# Stepwise mutation of a minibinder against a putative transcriptional regulator from Erythrobacter sp. NAP1

Target sequence: MLKVVGTMLDQMLLQEPSEDGRPIPYNPKDYSILKALEASDGLSGSEIARRFGLPRTSIQSALDRLEKSDLIEKRPDPAGGRIKTLHLTTAGQAIRAKMNAHDLQNMRTMLAPLSEDERTLVLPLLERVADAIENAAKPANT

Starting binder sequence: SSFLRFLIRALRDAARAGISSPDLVPALLDFLLSLLRFFQFDREYKKSGGKDEEERKEYREDVRMQQEDIKDALRRFLEEIRAQ

In silico complex, binder last:
Amino acid sequence: MLKVVGTMLDQMLLQEPSEDGRPIPYNPKDYSILKALEASDGLSGSEIARRFGLPRTSIQSALDRLEKSDLIEKRPDPAGGRIKTLHLTTAGQAIRAKMNAHDLQNMRTMLAPLSEDERTLVLPLLERVADAIENAAKPANT
Amino acid sequence: SSFLRFLIRALRDAARAGISSPDLVPALLDFLLSLLRFFQFDREYKKSGGKDEEERKEYREDVRMQQEDIKDALRRFLEEIRAQ
Repeated sequence: MLKVVGTMLDQMLLQEPSEDGRPIPYNPKDYSILKALEASDGLSGSEIARRFGLPRTSIQSALDRLEKSDLIEKRPDPAGGRIKTLHLTTAGQAIRAKMNAHDLQNMRTMLAPLSEDERTLVLPLLERVADAIENAAKPANT
Repeated sequence: SSFLRFLIRALRDAARAGISSPDLVPALLDFLLSLLRFFQFDREYKKSGGKDEEERKEYREDVRMQQEDIKDALRRFLEEIRAQ
């Protein structure tokens, strides 16, 4: 199991679109936080930490890094509470769209060893999912 | 190839359960991608030598976050299957 998955991950890394040989540019905490905020707008830092079963202090560096990079922003609670909520910026949404596109490209690369019959079954399903993800990333009301 | 067979079986089962649900296939893909991201992360961590206590703590936290992503994605996928 792990050996086969490890070989697939190596194949995905060889297909990584890095023109200058840079590694994949993401930190696991950064990825998970951006994904959580994409799925649930307006979480507090404490809600994010609780979702992952970690102390608030364990994710603070990632929150600070994402805010410094203008990928997330804090907003005051409109009900007047002291707890600020976190939101993806426009740049954060664009990074999520790039991450989703990269993940789908990696999936297509991983499926390349499949037989033609296996690809005929799987690829149309993945293309429908890719279209659905890409449409959800666009602004509503076009 | 056992992971590929798992993937193909999961997609085939989703198709048999009525793939017309707009939420079922995204949930399955989210689960499979979260697994792939974890194995990529784990392999990259193990390539570098040297593991001080801070690096081991960071790894455990990163594993914990990704485990929760995987469990949440699996739960959502199973809920979509049951809704069929």

All structures and all changes in binding described here were computational predictions, and none was checked by measurement.

## Step 1. L32M, L33F and E68I

Together, L32M, L33F and E68I left predicted binding about the same, and the starting design remained the parent sequence. The binder shifted, but each position kept its partners. In helix 2, M32 lay against target M107 and F33 against target D103 and M107, as the leucines had. In helix 3, I68 took over the glutamate's contact with target F52.

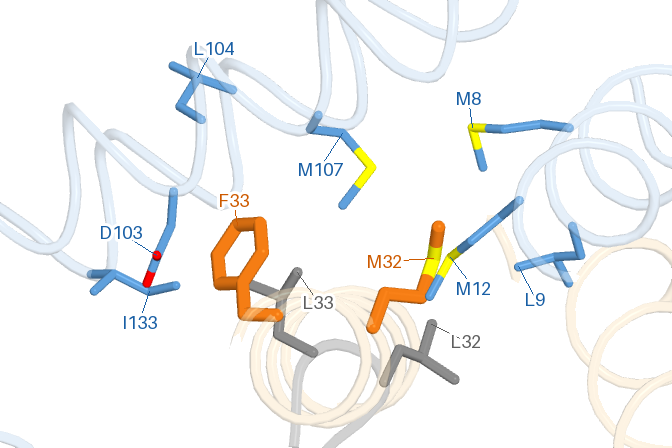
Binder mutations L33F and L32M near target D103, L104 and M107, with old side chains in gray, new ones in orange and target residues in blue. In every panel, a dashed line is a polar contact in that particular model; the discussion ignores those that don't recur across predictions.

## Step 2. E58H, E61T and E68D

Predicted binding was much weaker with E58H, E61T and E68D, which were discarded. The variant could not be placed reliably on the target. In the parent sequence, E61 formed a salt bridge with target K29, hydrogen-bonded to target S58 and touched target L54. A short, neutral threonine would be unlikely to do the same. E58 only grazed target K29 and E68 rested on target F52, but the effects of these helix 3 mutations could not be separated.

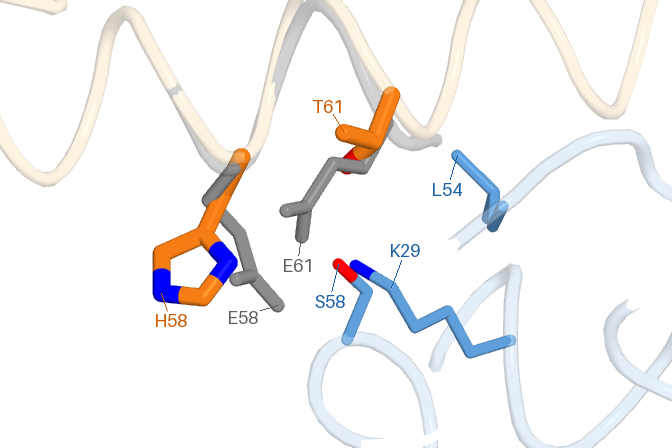
E61T and E58H near target K29, L54 and S58, with the variant laid onto the parent's pose.

## Step 3. D30L and Q40A

The helix 2 pair D30L and Q40A weakened predicted binding and was not kept. No dependable model of the complex was obtained. D30 had formed a salt bridge with target K35, which leucine cannot make, and Q40 had lain against target L13. Either change could have contributed.

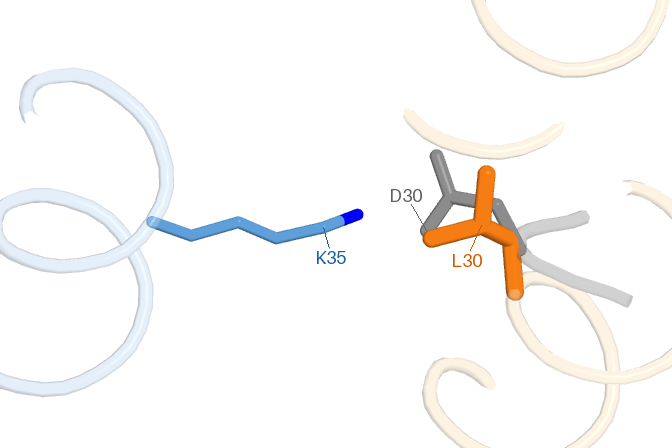
D30L beside target K35, with the variant laid onto the parent's pose.

## Step 4. I19F, L36E and F41I

With I19F, L36E and F41I, predicted binding was weaker, and the parent sequence was retained. The variant's placement was uncertain. Loop residue I19 had made no consistent contact, whereas in helix 2, L36 had touched target L9 and F41 had covered target P28. A carboxylate in nonpolar surroundings at position 36 was one plausible cost, and the loss of the ring at position 41 another.

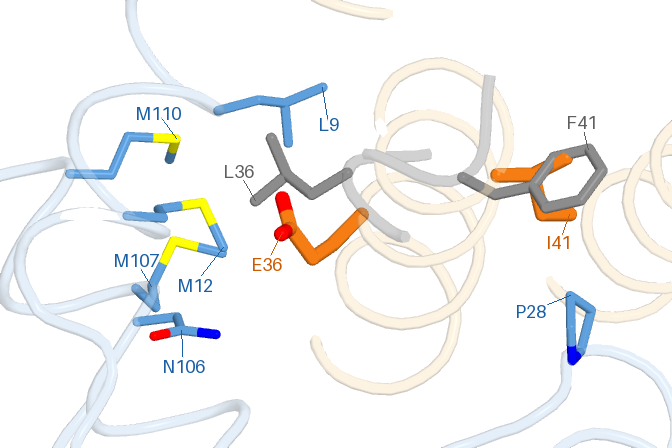
L36E and F41I near target L9, P28, M107 and M110, with the variant laid onto the parent's pose.

## Step 5. E68V

E68V alone gave stronger predicted binding, and the variant became the parent sequence. Valine kept the contact with target F52, replacing a charged group beside the aromatic ring with a compact hydrocarbon. The binder also shifted, so that its R64 hydrogen-bonded to the backbone of target F52 and its M65 reached target S32.

Both the nonpolar match and the new position may have helped. The similar E68I had brought no net gain in step 1, although valine's smaller size or the accompanying mutations there could account for the difference.

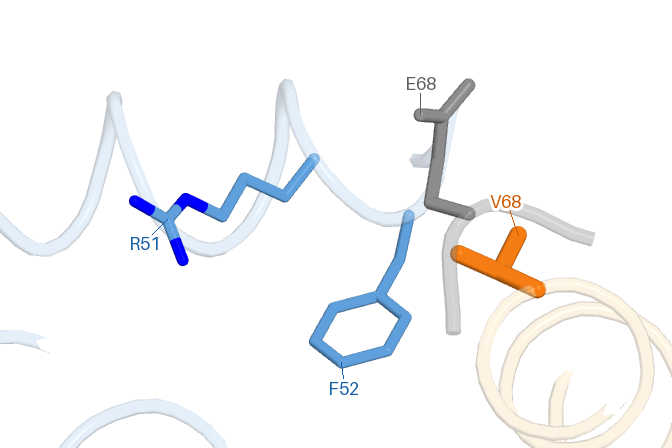
E68V next to target R51 and F52.

## Step 6. L36F, D62S and D69V

Combining L36F, D62S and D69V strengthened predicted binding, and all three were carried forward. D69 had hydrogen-bonded to target S32, whereas V69 nestled among target Y31, S32, K35 and F52, plausibly extending the nonpolar patch beside binder V68. S62 stayed on target P28 but gave up the aspartate's salt bridge with target K29. L36, by then lying against target N106, M107 and M110, became a phenylalanine that contacted M107.

As the binder shifted, its L33 gained target N100 and its Q40 hydrogen-bonded to the backbone of target G21. Some packing was lost, including that of binder F3 with target M110 and binder L29 with target M107. The gain could not be assigned to any single mutation.

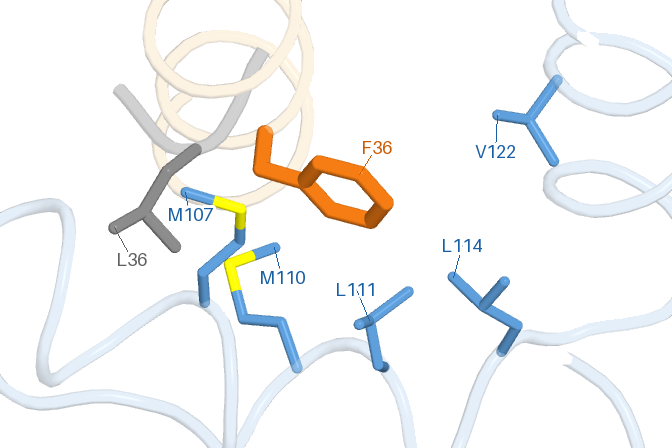
L36F near target M107, M110 and L111, with the old binder laid onto the new pose.

## Step 7. D30W, R37W and F77L

D30W, R37W and F77L made predicted binding much weaker and were rejected. The modelled complex was too uncertain to interpret. Tryptophan could replace neither the salt bridge from binder D30 to target K35 nor that from binder R37 to target D103. Its rigid ring may also have fitted poorly where R37 had run past target I24 and Y31. F77L additionally shortened a helix 3 side chain that had touched target V129.

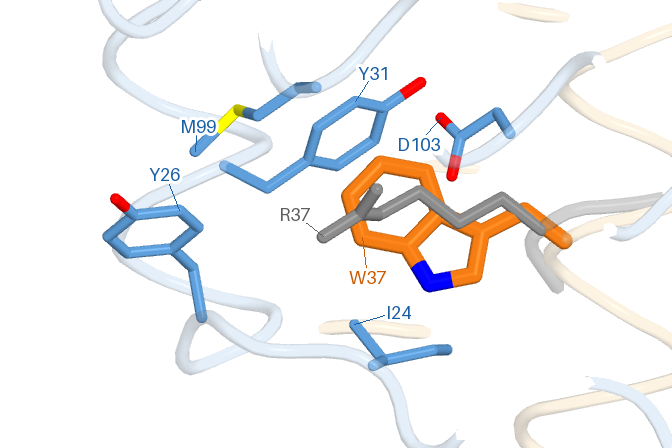
R37W near target I24, Y31 and D103, with the variant laid onto the parent's pose.

## Step 8. F3V, D13E and R64K

Predicted binding was essentially unchanged by F3V, D13E and R64K, so the parent sequence stood. In helix 1, V3 lost the phenylalanine's contact with target M12, and position 13 remained out of regular contact. K64 kept the arginine's contact with target L54 and added a hydrogen bond to the backbone of target G53. A shift also brought binder L32 onto target M107. These gains and losses may have been minor or may have cancelled.

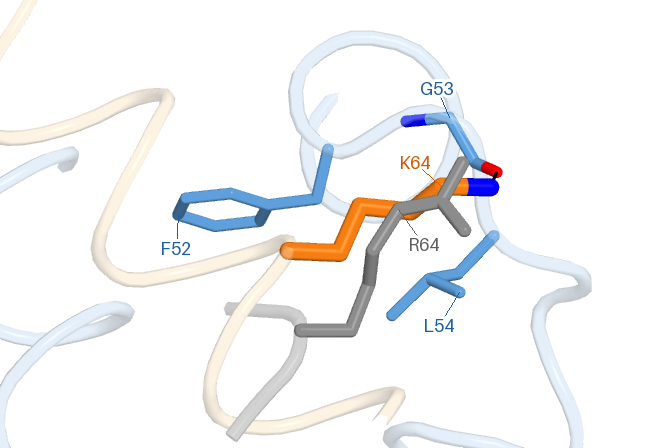
R64K beside target F52, G53 and L54.

## Step 9. D30L and Q40A

When D30L and Q40A were applied to the current parent sequence, predicted binding was much weaker, and the pair was again dropped. The binder adopted a different pose, in which L30 only brushed target K35 and the salt bridge was gone. Q40 had hydrogen-bonded to the backbone of target G21 and R22 and touched target I24 and M110, but A40 found no lasting partner. Both positions thus lost polar interactions, and this step alone could not show which mattered more.

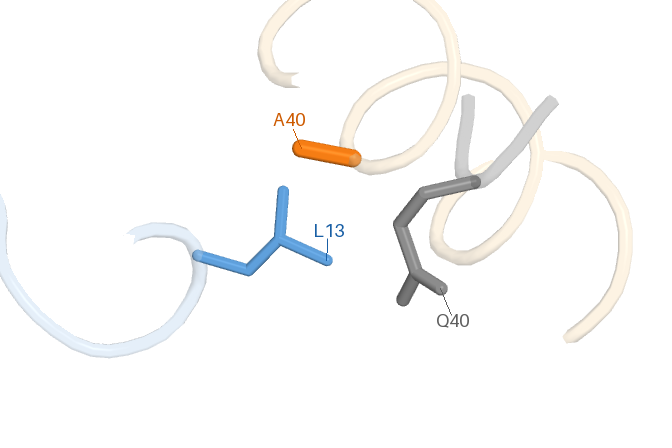
Q40A near target L13, with the old binder laid onto the new pose.

## Step 10. E58V, S62A and I81Y

Much weaker predicted binding followed E58V, S62A and I81Y, and none of these helix 3 mutations was kept. The variant had no well-defined position on the target. In the parent sequence, E58 now formed a salt bridge with target K29, which valine could not preserve. S62 had touched target P28, and I81 had rested on target A132 and I133, where tyrosine may have been too bulky. Their individual contributions remained unresolved.

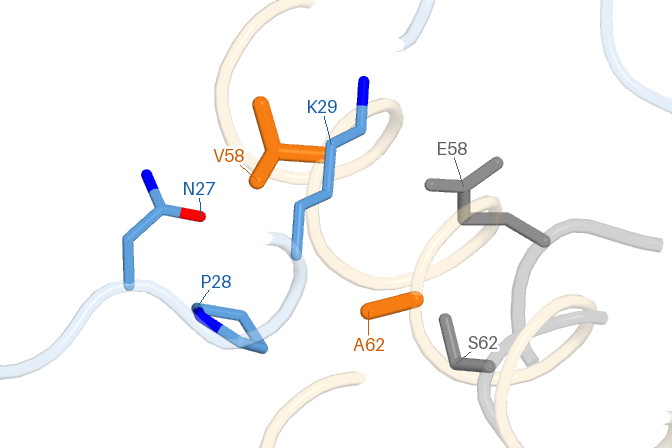
S62A and E58V near target N27, P28 and K29.

## Step 11. F3N and M65L

The variant carrying F3N and M65L was predicted to bind much more weakly and was set aside. M65 had reached among target K29, S32, I33, F52, L54 and I59. The shorter, branched leucine picked up target P28 but lost I33 and I59. In the shifted pose, binder L33 lost target N100 and L104, and binder F36 lost target M107. New contacts from binder L29 and R37 apparently did not compensate.

N3 lost the contact with target M12, but so had V3 in step 8 without a net penalty. This pointed tentatively to M65L, although a cost from a polar residue at position 3 was not excluded.

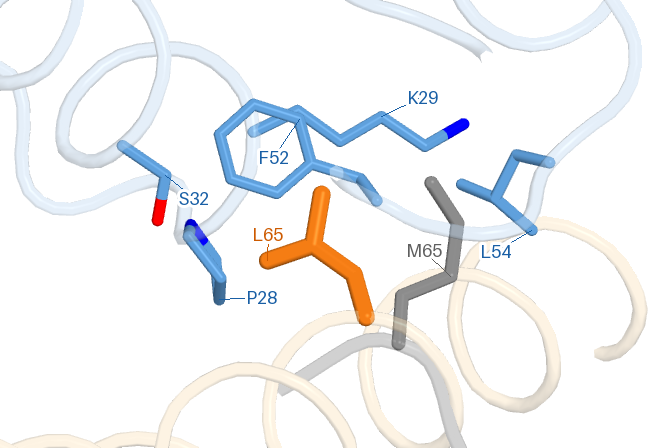
M65L among target P28, K29, S32, F52 and L54, with the old binder laid onto the new pose.

## Step 12. A17V, E61R and L74V

A17V, E61R and L74V produced much weaker predicted binding, leaving the parent sequence in place. No reliable pose emerged. A17 had made only marginal contact with target A137, and L74 with target L125 and V129. E61R, by contrast, reversed the charge of a residue paired with target K29 and hydrogen-bonded to target S58. Repulsion from the lysine was a likely contributor, consistent with the loss seen when E61 was among the residues replaced in step 2.

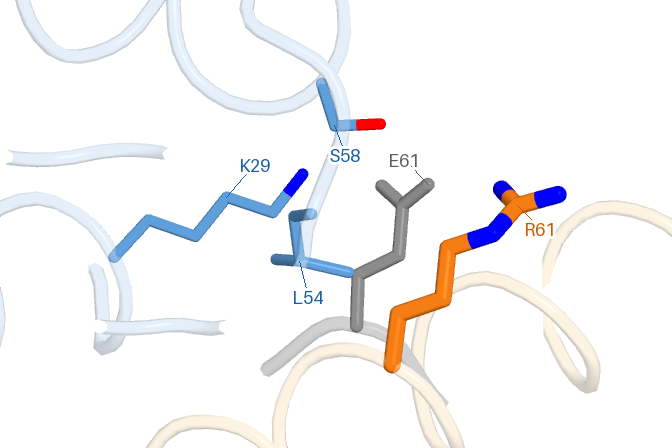
E61R near target K29, L54 and S58, with the variant laid onto the parent's pose.

## Step 13. F31Y, Q40A and E44R

There was no appreciable change in predicted binding with F31Y, Q40A and E44R, and they were not adopted. Y31 lost a faint contact with target L125. A40 gave up the glutamine's backbone hydrogen bonds and only skimmed target L9 and L13, while R44 settled on target Y26. As the binder shifted, its R43 gained a salt bridge with target D10 and its K47 lost one with target D20.

Q40A was therefore tolerable in this combination, which suggested that D30L had been the more damaging mutation in steps 3 and 9.

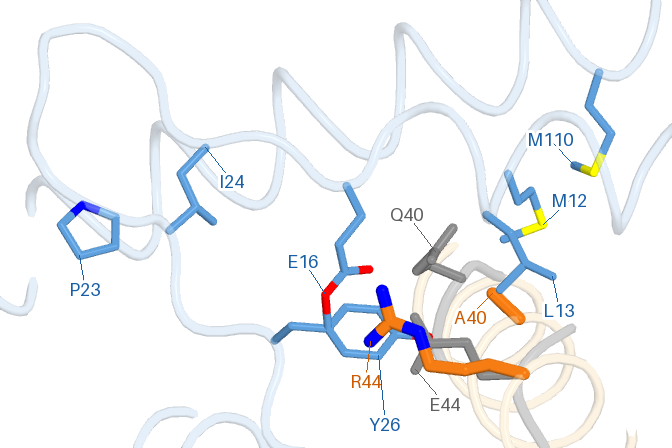
Q40A and E44R near target L13, P23, I24 and Y26.

## Step 14. L33A and Q40A

Predicted binding became stronger with L33A and Q40A, and this variant became the parent sequence. A33 kept target D103 and M107 but no longer reached target N100 or L104. The binder took up a different pose, with A40 lying against target L9 and L13 instead of the loop around target G21.

Two small side chains on the same face of helix 2 may have allowed it to seat differently. Since Q40A had given no net gain in its other combinations, and L33A was not tested alone, the benefit could only be credited to the pair.

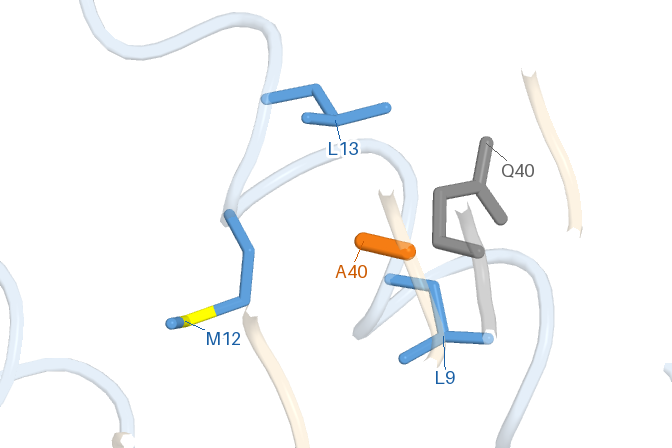
Q40A near target L9, M12 and L13, with the old binder laid onto the new pose.

## Step 15. P26D, L28F and R76S

P26D, L28F and R76S led to stronger predicted binding and were all retained. None of the original residues had consistently touched the target. Near the start of helix 2, D26 now formed a salt bridge with target R108, and the larger F28 reached target L126. Position 76 in helix 3 still made no regular contact, and binder A40 lost target L13. The new charge pair and nonpolar contact offered the likeliest explanation, although neither was tested separately.

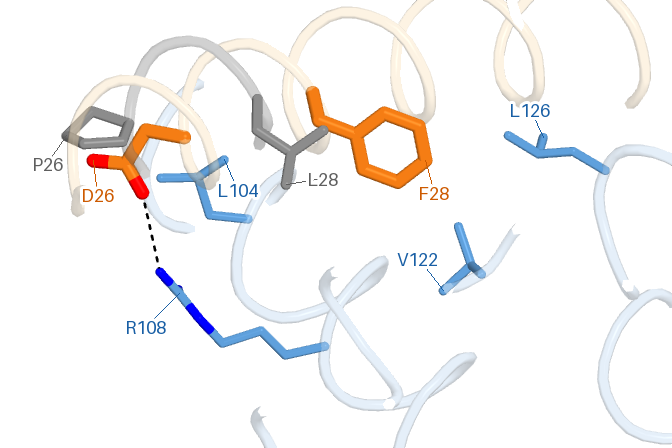
P26D and L28F near target L104, R108, V122 and L126.

## Step 16. A15W, F28L and S62I

Introducing A15W, F28L and S62I resulted in weaker predicted binding, and the parent sequence was kept. W15 in helix 1 reached target L111, which alanine had not, and I62 added target K29 to the serine's contact with target P28. However, the return to leucine at position 28 removed the contact with target L126.

The binder shifted as well. Its R37 lost a salt bridge with target E16 and contact with target Y26, and its A40 lost target L14. New packing elsewhere, such as binder F38 against target I133, apparently did not offset these losses.

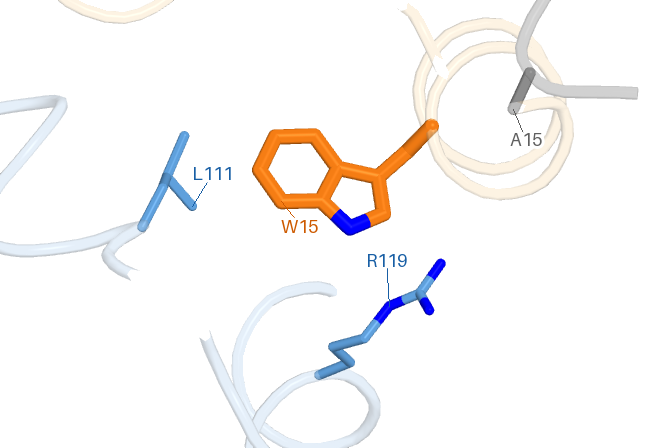
A15W near target L111 and R119, with the old binder laid onto the new pose.

## Final design

The best design was that of step 15, carrying P26D, L28F, L33A, L36F, Q40A, D62S, E68V, D69V and R76S. Its predicted binding was much stronger than that of the starting design, and its interface was modelled with confidence.

Final binder sequence: SSFLRFLIRALRDAARAGISSPDLVDAFLDFLASLFRFFAFDREYKKSGGKDEEERKEYRESVRMQQVVIKDALRSFLEEIRAQ

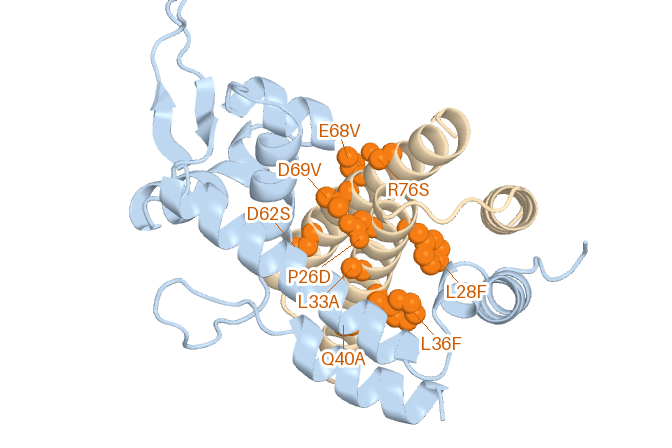
The whole final complex, with the target in pale blue, the binder in pale orange and side chains that differ from the start as orange spheres.

## What the predictions favored against this target

Binder helices 2 and 3 carried most of the modelled interface. On helix 2, the predictions favored nonpolar side chains at L29, L32 and F36 around target M107, and aromatic rings at F28 and F41 against target L126 and P28, respectively. Small residues at positions 33 and 40 were favored as a pair. On helix 3, the preferred arrangement was a long, flexible M65 reaching target I33 and I59, a compact V68 on target F52, and V69 beside target Y31 and S32. Only E68V was tested in isolation, so the other preferences were inferred from combinations and modelled contacts.

Around these patches, the predictions favored complementary charges. Acidic binder residues met target R108 (from D26), K35 (from D30) and K29 (from E58 and E61), while binder R37 paired with target E16 and D103 and binder R43 with target D10. Not every charge pair appeared essential, since the one made by D62 was given up in a favorable step.

The changes to avoid, on these predictions, were removing the acid at position 30, neutralizing or reversing E61, and replacing R37 with a bulky aromatic. Placing a charge at position 36 and shortening M65 or F28 also accompanied weaker predicted binding.